A tryptophan sits near one end of our binding site, on a helix that also presents leucines, a lysine and several glutamates, with charged loop residues on either side. The target is an NTP pyrophosphatase from Actinomycetes, a house-cleaning enzyme for non-canonical nucleotides.

Here is the target sequence: MDIEALSEQVEAVSAGYAAAFGIDRDEPWFLLKLQEEMGELTQAYLMLRGLARTKGRTSEERDAAFRAEVADVFCHVLLLARAHDVDLPAEIGRKWLSRLEVPCRLDPPGSGAPPGPA

And here is the 91-residue minibinder we began with: GGRFDENPDLYQAAKFRLSLQQKLAREGTEESEELASDVQYALQFLTLAAADDDEEIIEAMVKLIKELMKSGDLSPKESAKKIRDFVRENR

Predicted starting complex, target first:
Amino acid sequence: MDIEALSEQVEAVSAGYAAAFGIDRDEPWFLLKLQEEMGELTQAYLMLRGLARTKGRTSEERDAAFRAEVADVFCHVLLLARAHDVDLPAEIGRKWLSRLEVPCRLDPPGSGAPPGPA
Amino acid sequence: GGRFDENPDLYQAAKFRLSLQQKLAREGTEESEELASDVQYALQFLTLAAADDDEEIIEAMVKLIKELMKSGDLSPKESAKKIRDFVRENR
């Protein structure tokens, strides 16, 4: 499943959740929810590494919780990006993937210009 | 984790904190930028307290923010200093 398809499905779930619970997803909601999920991820990481109280969870439950929080953070990035019309593949291509050198950069005339500045 | 979804007072407090950070960043002075960073750190402190189910910290922070919203006479810098001091006293 590509990022666009995930973004659409995650939006449908989030919108349904908001409607069911009377949540107004106003403009700052997307950023603030992402920040909340970062806190949840941090706590799950500390529990996973034995650096915080386990709250009675088994090792398997802590691993599952950590994996779930990673997914939650990513979904909230998708929601925030969608809310602001951020083209994630294009931005990733420009900022990150442009740093992947073409391994077979052949030397034809006028080719192989380096990526533009970030 | 849905505390911002389930607790309107906490969410309103988070929005006030964000608005305060924005006002401080727009001033552009060294003091205002330092206070904006302190207010940003306070959000991280609050979200970790929420993840840890620290109801006393959550309730105390919400109470502080509600008093700041009602005061009307405090500048953004004065409000930010009160938030900074709360975090320093409770970390």

Every structure and binding effect described here was predicted by a model, and none is an experimental result.

At the start, the binder's opening loop lay against the target's Trp29, Lys33 and Glu36. Its first helix covered target Asp26 to Leu32, and its second ran along the site toward target Lys55. Each design made changes to the current lead, meaning the best binder so far.

The first design combined Phe4Trp and Asp52Leu. Phe4, in the opening loop, had rested against target Leu32 and Glu36, while Asp52, ending the second helix, had formed a salt bridge with target Lys55. The modelled interface deteriorated, and the starting sequence remained the lead. The variant could not be placed reliably, so the bulkier ring and the missing charge were both only suspects.

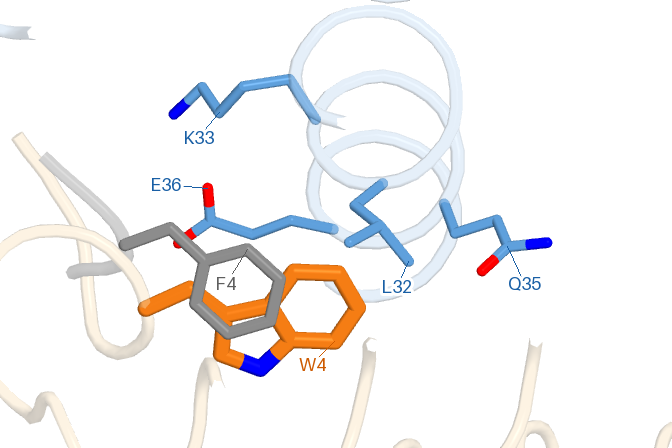
Phe4Trp beside target Leu32, Lys33, Gln35 and Glu36, with the old side chain gray, the new one orange and target residues blue. Here and below, any dashes link polar atoms that lie close in one sampled model; the text counts only contacts that most of the models share.

Next came Thr47Pro, where the second helix touched target Glu36. Predicted binding was about the same, and the change was not kept. Proline met target Gly39 instead, while binder Leu48 and Ala51 lost their packing, suggesting that the helix could resettle without net benefit.

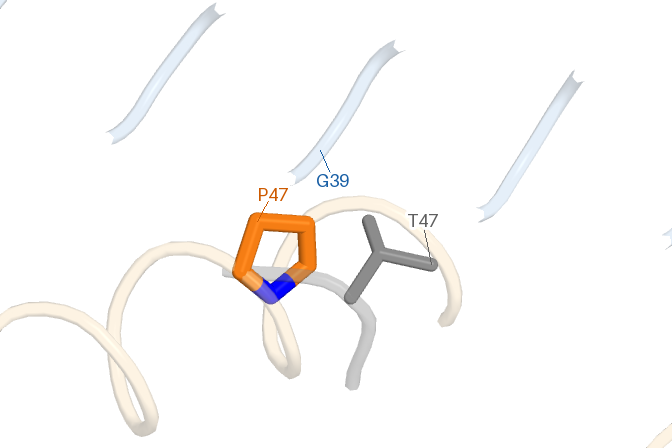
Thr47Pro near target Gly39, with the old binder laid onto the new pose.

Gly2Asn was then paired with Lys82Ala. Gly2 had grazed target Lys33 and Glu36, and Lys82, in the fourth helix, had no lasting contact. This was a predicted gain, and it became the current lead. Asn2 only brushed the target, but binder Asp5 gained a hydrogen bond to target Tyr17. Replacing glycine may have steadied the loop, although neither change was tested alone.

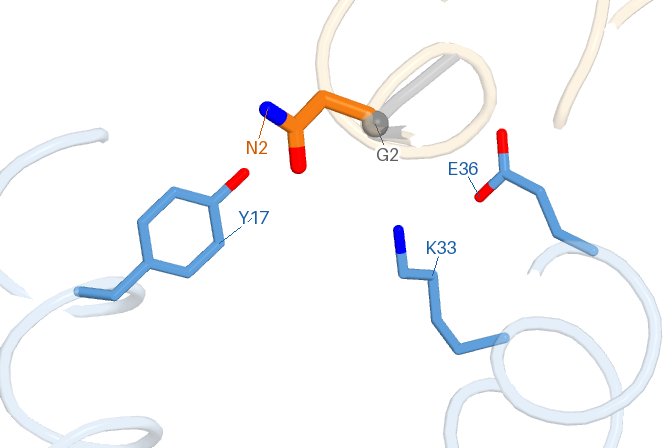
Gly2Asn with target Tyr17, Lys33 and Glu36.

In the second helix, Thr47His and Ala51His replaced a threonine lying against target Glu36 and an alanine against target Glu40 and Gln43. The design was expected to be a weaker binder and was set aside. His51 hydrogen-bonded to target Gln43 and Lys55, and His47 reached target Gly39, but binder Leu48 lost its hold on target Gly39 and Thr42. The larger rings perhaps made their contacts at the leucine's expense.

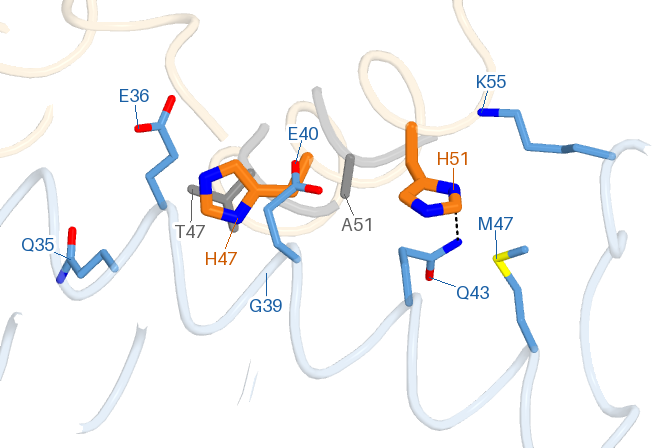
Ala51His and Thr47His among target Glu36, Gly39, Glu40, Gln43, Met47 and Lys55.

Another design brought together Phe4Tyr, Tyr11Trp and Asp53Tyr. Tyr11, in the first helix, had hydrogen-bonded to target Asp26 and the Trp29 backbone while covering Trp29 and Leu32. Phe4 shared that leucine, and Asp53 paired with target Lys55. A large predicted loss ruled the design out, and no dependable pose emerged. Tryptophan lacks tyrosine's hydroxyl and tyrosine lacks aspartate's charge, so either polar anchor may have been missed.

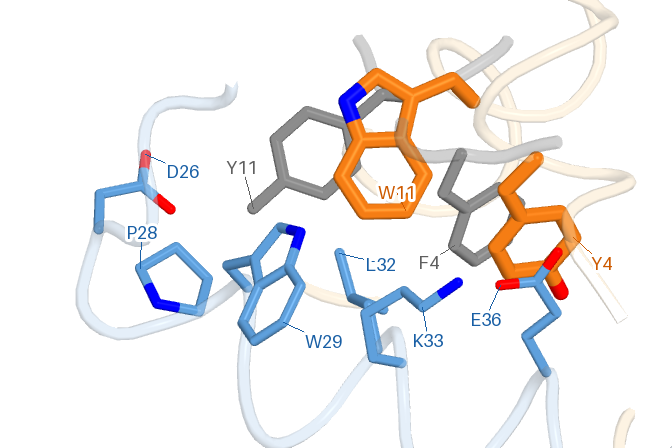
Tyr11Trp and Phe4Tyr with target Asp26, Trp29, Leu32 and Glu36.

Phe4Ile and Tyr11Asn altered the two rings that met target Leu32. The modelled interface deteriorated sharply, leaving the lead unchanged. The binder's placement was uncertain, but smaller side chains would plausibly cover less of that leucine, and asparagine may be too short to reach tyrosine's hydrogen-bond partners.

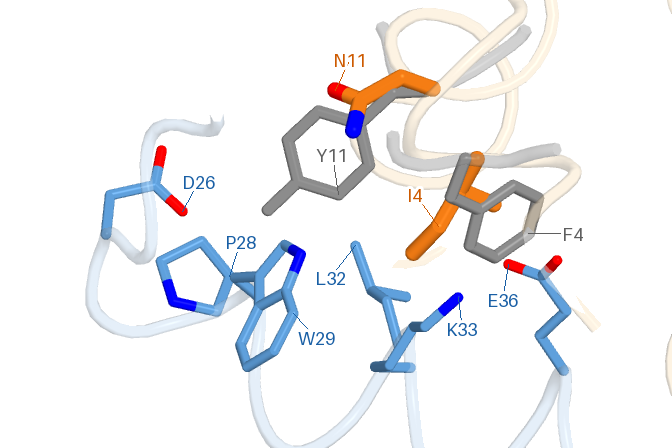
Phe4Ile and Tyr11Asn with target Asp26, Trp29, Leu32 and Glu36.

Gln44Glu stood alone, at a second-helix position without a persistent target partner. The modelled interface improved, and this became the current lead. Glutamate made no steady contact either, so the contacts did not explain the gain.

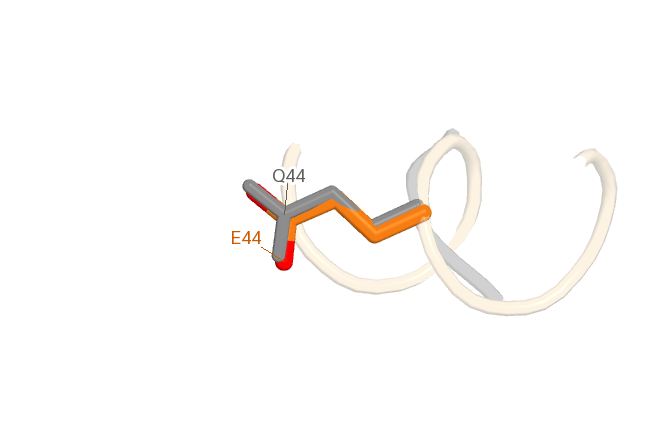
Gln44Glu, with no target residue near enough to draw.

Thr47Pro then appeared with Ala60Gly. Thr47 had touched target Glu36, while Ala60, in the third helix, had no regular contact. This design was expected to be a much weaker binder and was dropped. Pro47 lay against target Glu36 and Gly39, and Gly60 stayed out of contact. Since proline alone had been tolerated in the starting binder, a helix-loosening glycine, or the combination, seemed the likelier cause.

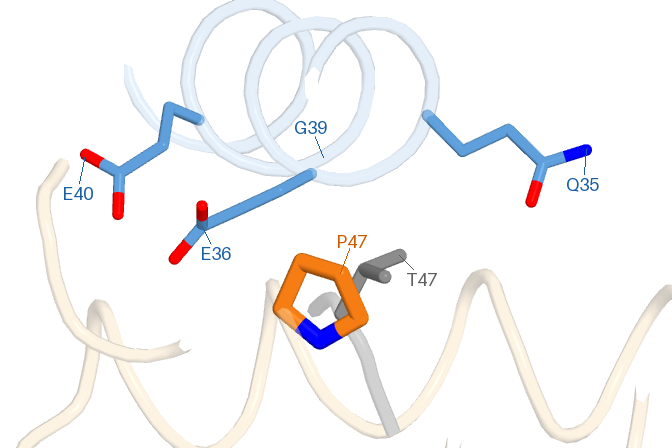
Thr47Pro with target Gln35, Glu36, Gly39 and Glu40.

The next design carried Phe4Tyr, Asn7Asp and Arg17Met. Phe4 had packed against target Leu32 and Glu36, loop residue Asn7 had no stable partner, and first-helix Arg17 had skimmed target Leu32 and Gln35. The result was a predicted gain, and all three changes went forward. Tyr4 preserved the old contacts, and neither Asp7 nor Met17 engaged the target. Binder Lys15 and Leu43 now reached target Leu32, and binder Leu18 reached target Leu31, although some packing on target Gln35 and Gln43 disappeared. Fuller burial of those leucines may have helped.

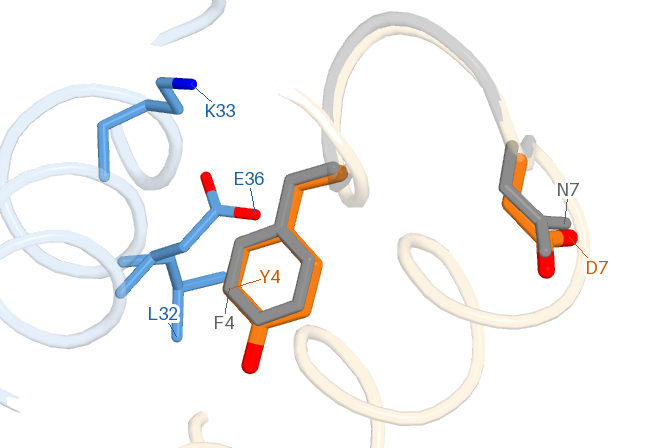
Phe4Tyr and Asn7Asp with target Leu32, Lys33 and Glu36.

Arg3Gln, Tyr4Phe, Lys15Gln and Thr47Ile came together. Arg3, Tyr4 and Thr47 had all contacted target Glu36, while Lys15, in the first helix, had formed a salt bridge with target Asp26 and leaned on Pro28 and Leu32. The predicted loss was large, and the lead held. Positions 3, 4 and 47 retained their contacts, but Gln15 offered only a hydrogen bond to target Asp26, and binder Asp53 lost its bridge to target Lys55. Reduced charge pairing at both ends of the site was a plausible cause.

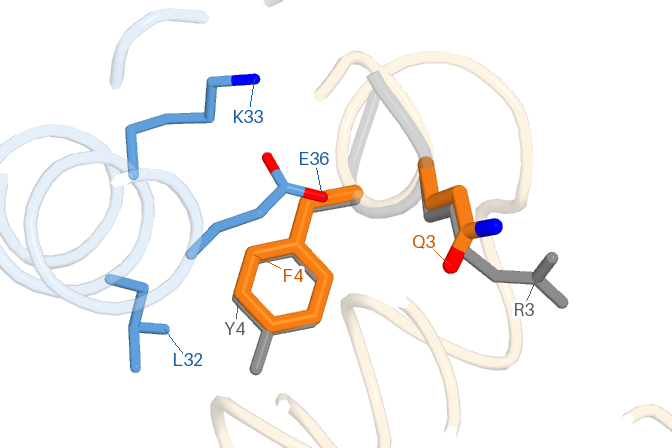
Tyr4Phe and Arg3Gln with target Leu32, Lys33 and Glu36.

Then came Gln21Leu, Glu33Gln, Thr47Pro and Lys70Ala, spread over the binder's first three helices. Only Thr47 had consistently touched the target, at Gln35 and Glu36. The design was expected to be a stronger binder and took over as the current lead. Proline kept that packing, and binder Ala51 and Asp52 settled against target Gln43. The gain came despite binder Lys15 leaving target Leu32 and binder Asp5 approaching the like-charged target Glu36. The second helix may have been better seated, but no single change could be credited.

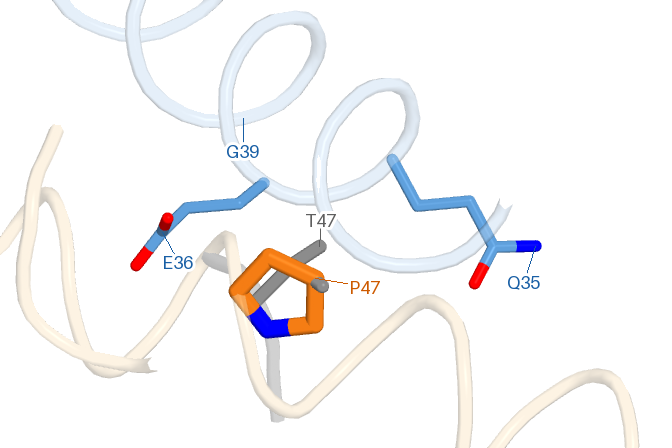
Thr47Pro with target Gln35, Glu36 and Gly39.

Tyr11Glu and Leu43Phe replaced the tyrosine bonded to target Asp26 and Trp29 and a second-helix leucine resting on target Leu32. The modelled interface deteriorated greatly, and neither was kept. Phe43 reached target Leu32 and Gln35, but Glu11 made only glancing contact, with the hydrogen bonds gone. Losing the ring and putting an acid near target Asp26 probably both hurt, though the phenylalanine may have contributed.

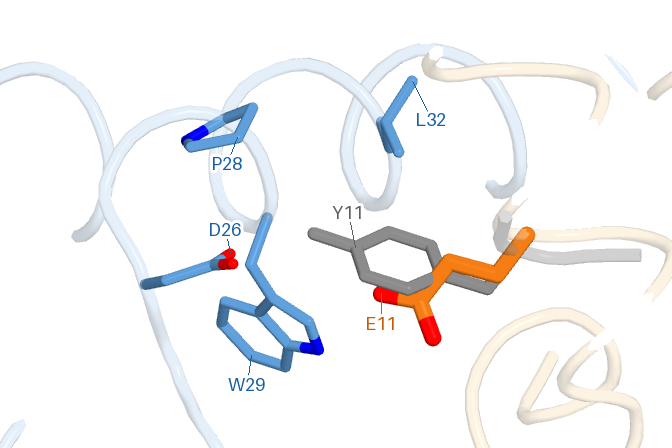
Tyr11Glu with target Asp26, Pro28, Trp29 and Leu32.

Arg3Leu, Lys15Gly and Asp52Pro followed. Arg3's backbone had bonded to target Glu36, Lys15 had paired with target Asp26, and Asp52 by now paired with target Arg53. This was a large predicted loss, and the design was discarded. With no trustworthy pose, we could only infer that removing charges, or putting glycine and proline into helices, was costly.

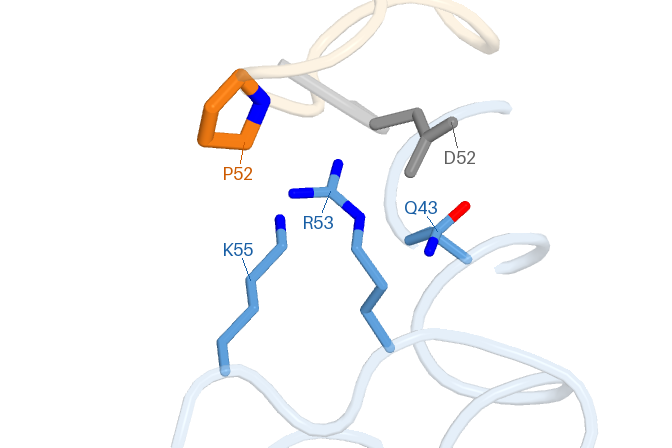
Asp52Pro with target Gln43, Arg53 and Lys55, the variant laid onto the earlier design's pose.

Asn2Gly, Tyr4Phe and Pro47Thr restored starting residues, alongside Gly72Pro in a loop without steady contacts. Asn2 had brushed the target, Tyr4 had met its Leu32 and Glu36, and Pro47 its Gln35 and Glu36. Predicted binding was essentially unchanged, so the lead stayed. Phe4 and Thr47 made the same contacts as their predecessors, suggesting that either residue could serve at each position.

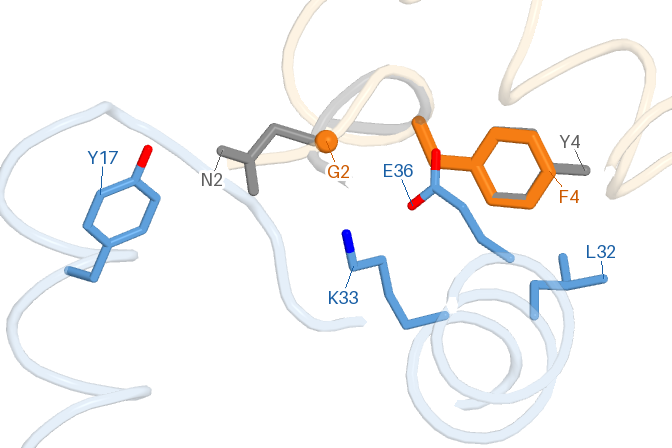
Tyr4Phe and Asn2Gly with target Tyr17, Leu32, Lys33 and Glu36.

Tyr4Phe was next joined by Asp5Asn, Lys15Ile and Leu48Tyr. Tyr4 had covered target Leu32, Asp5 and Lys15 had paired with target Lys33 and Asp26 respectively, and Leu48 had lain over target Gly39 and Thr42. The design was expected to be a far weaker binder and went no further. Phe4 kept its contacts and Asn5 still hydrogen-bonded to target Trp29, but the salt bridges at positions 5 and 15 vanished. Tyr48 shifted to target Thr42 and Leu46. Lost charge pairing again seemed a likely reason, possibly compounded by tyrosine's bulk at 48.

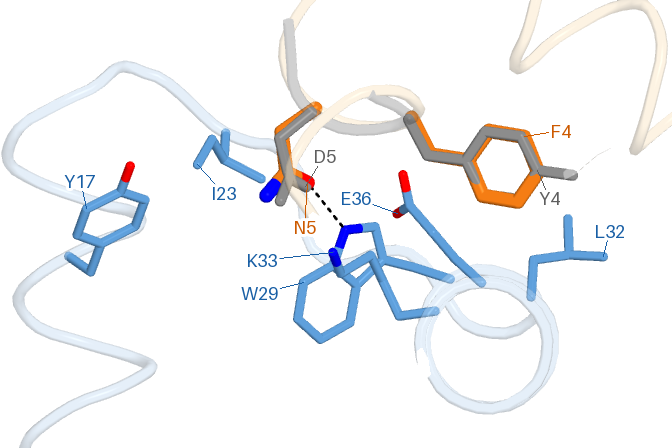
Asp5Asn and Tyr4Phe with target Ile23, Trp29, Leu32, Lys33 and Glu36.

Glu30Pro changed a second-helix residue with no sustained target contact. The modelled interface neither improved nor deteriorated appreciably, and the lead was retained. Proline also stayed clear of the target, which may explain the indifference.

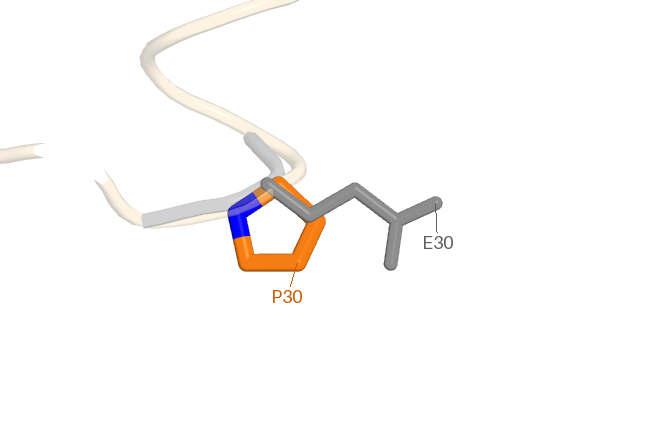
Glu30Pro, with no target residue within drawing distance.

Asp73Gly altered a loop residue that likewise lacked a target partner. There was no clear predicted gain or loss, and it was not adopted. Glycine formed no steady contact, so this side chain probably mattered little to the interface.

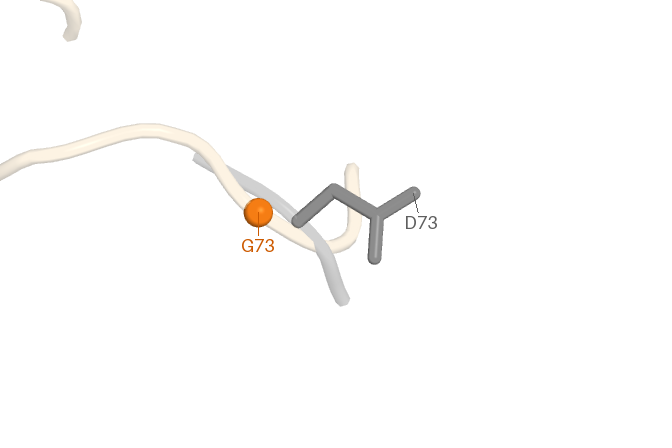
Asp73Gly, with no target residue close enough to show.

Tyr4Arg, Asp52His and Asp53Thr replaced the ring on target Leu32 and Glu36 and the acids paired with target Arg53 and Lys55. The modelled interface deteriorated severely, and the lead stood. No reliable placement was found, but losing aromatic packing and negative charge together was a reasonable explanation.

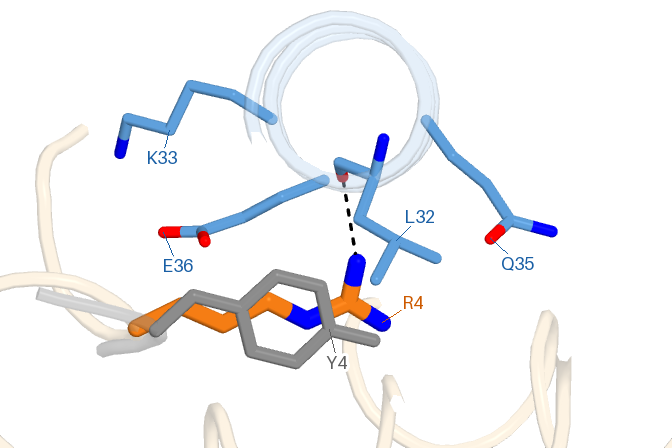
Tyr4Arg with target Leu32, Lys33, Gln35 and Glu36.

Asn2Met changed the loop residue that lightly touched target Tyr17, Lys33 and Glu36. Expected binding stayed about level, and asparagine was kept. Methionine did pack against target Tyr17, but a contact at this edge apparently added little.

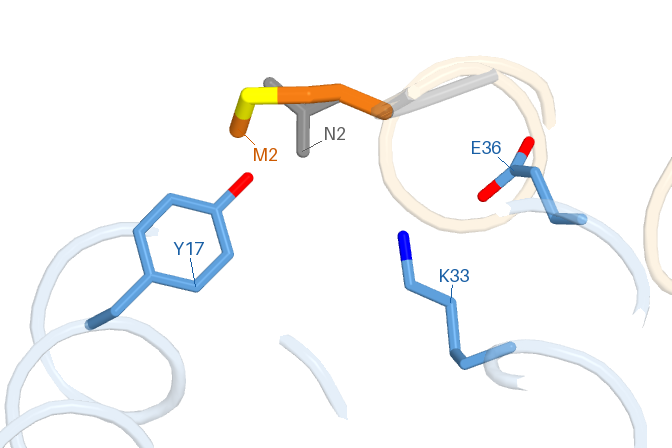
Asn2Met with target Tyr17, Lys33 and Glu36.

The best design overall was therefore the eleventh, expected to be a far stronger binder than the start. It carried Gly2Asn, Phe4Tyr, Asn7Asp, Arg17Met, Gln21Leu, Glu33Gln, Gln44Glu, Thr47Pro, Lys70Ala and Lys82Ala.

Its sequence was: GNRYDEDPDLYQAAKFMLSLLQKLAREGTEESQELASDVQYALEFLPLAAADDDEEIIEAMVKLIKELMASGDLSPKESAKAIRDFVRENR

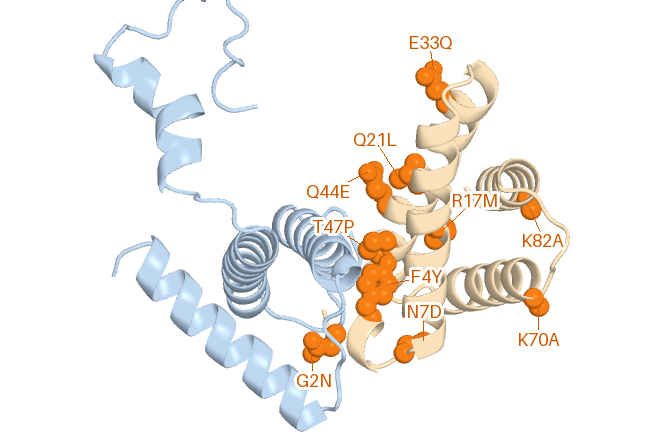
The whole final complex, with the target pale blue, the binder pale orange and side chains that differ from the start as orange spheres.

So what did this target want? The predictions favored a hydrophobic cover over target Leu31 and Leu32, supplied by binder Ala14, Leu18 and Leu43, with phenylalanine or tyrosine at position 4. They favored tyrosine at 11, which combined packing on target Trp29 and Leu32 with hydrogen bonding, and an opening loop whose backbone bonded to target Lys33, Glu36 and Glu37.

Around that center they favored complementary charges: binder Asp5 for target Lys33, Lys15 for target Asp26, and Asp52 and Asp53 for target Arg53 and Lys55. Along the second helix they preferred modest side chains, with threonine or proline at 47, leucine at 48 and alanine at 51.

The predictions argued against replacing Tyr11, removing the ring at 4, neutralizing those charges, or crowding positions 47 and 51, though these lessons came from combined changes. The predicted gains came in designs that preserved the chemistry of these anchors and mostly changed residues outside direct contact.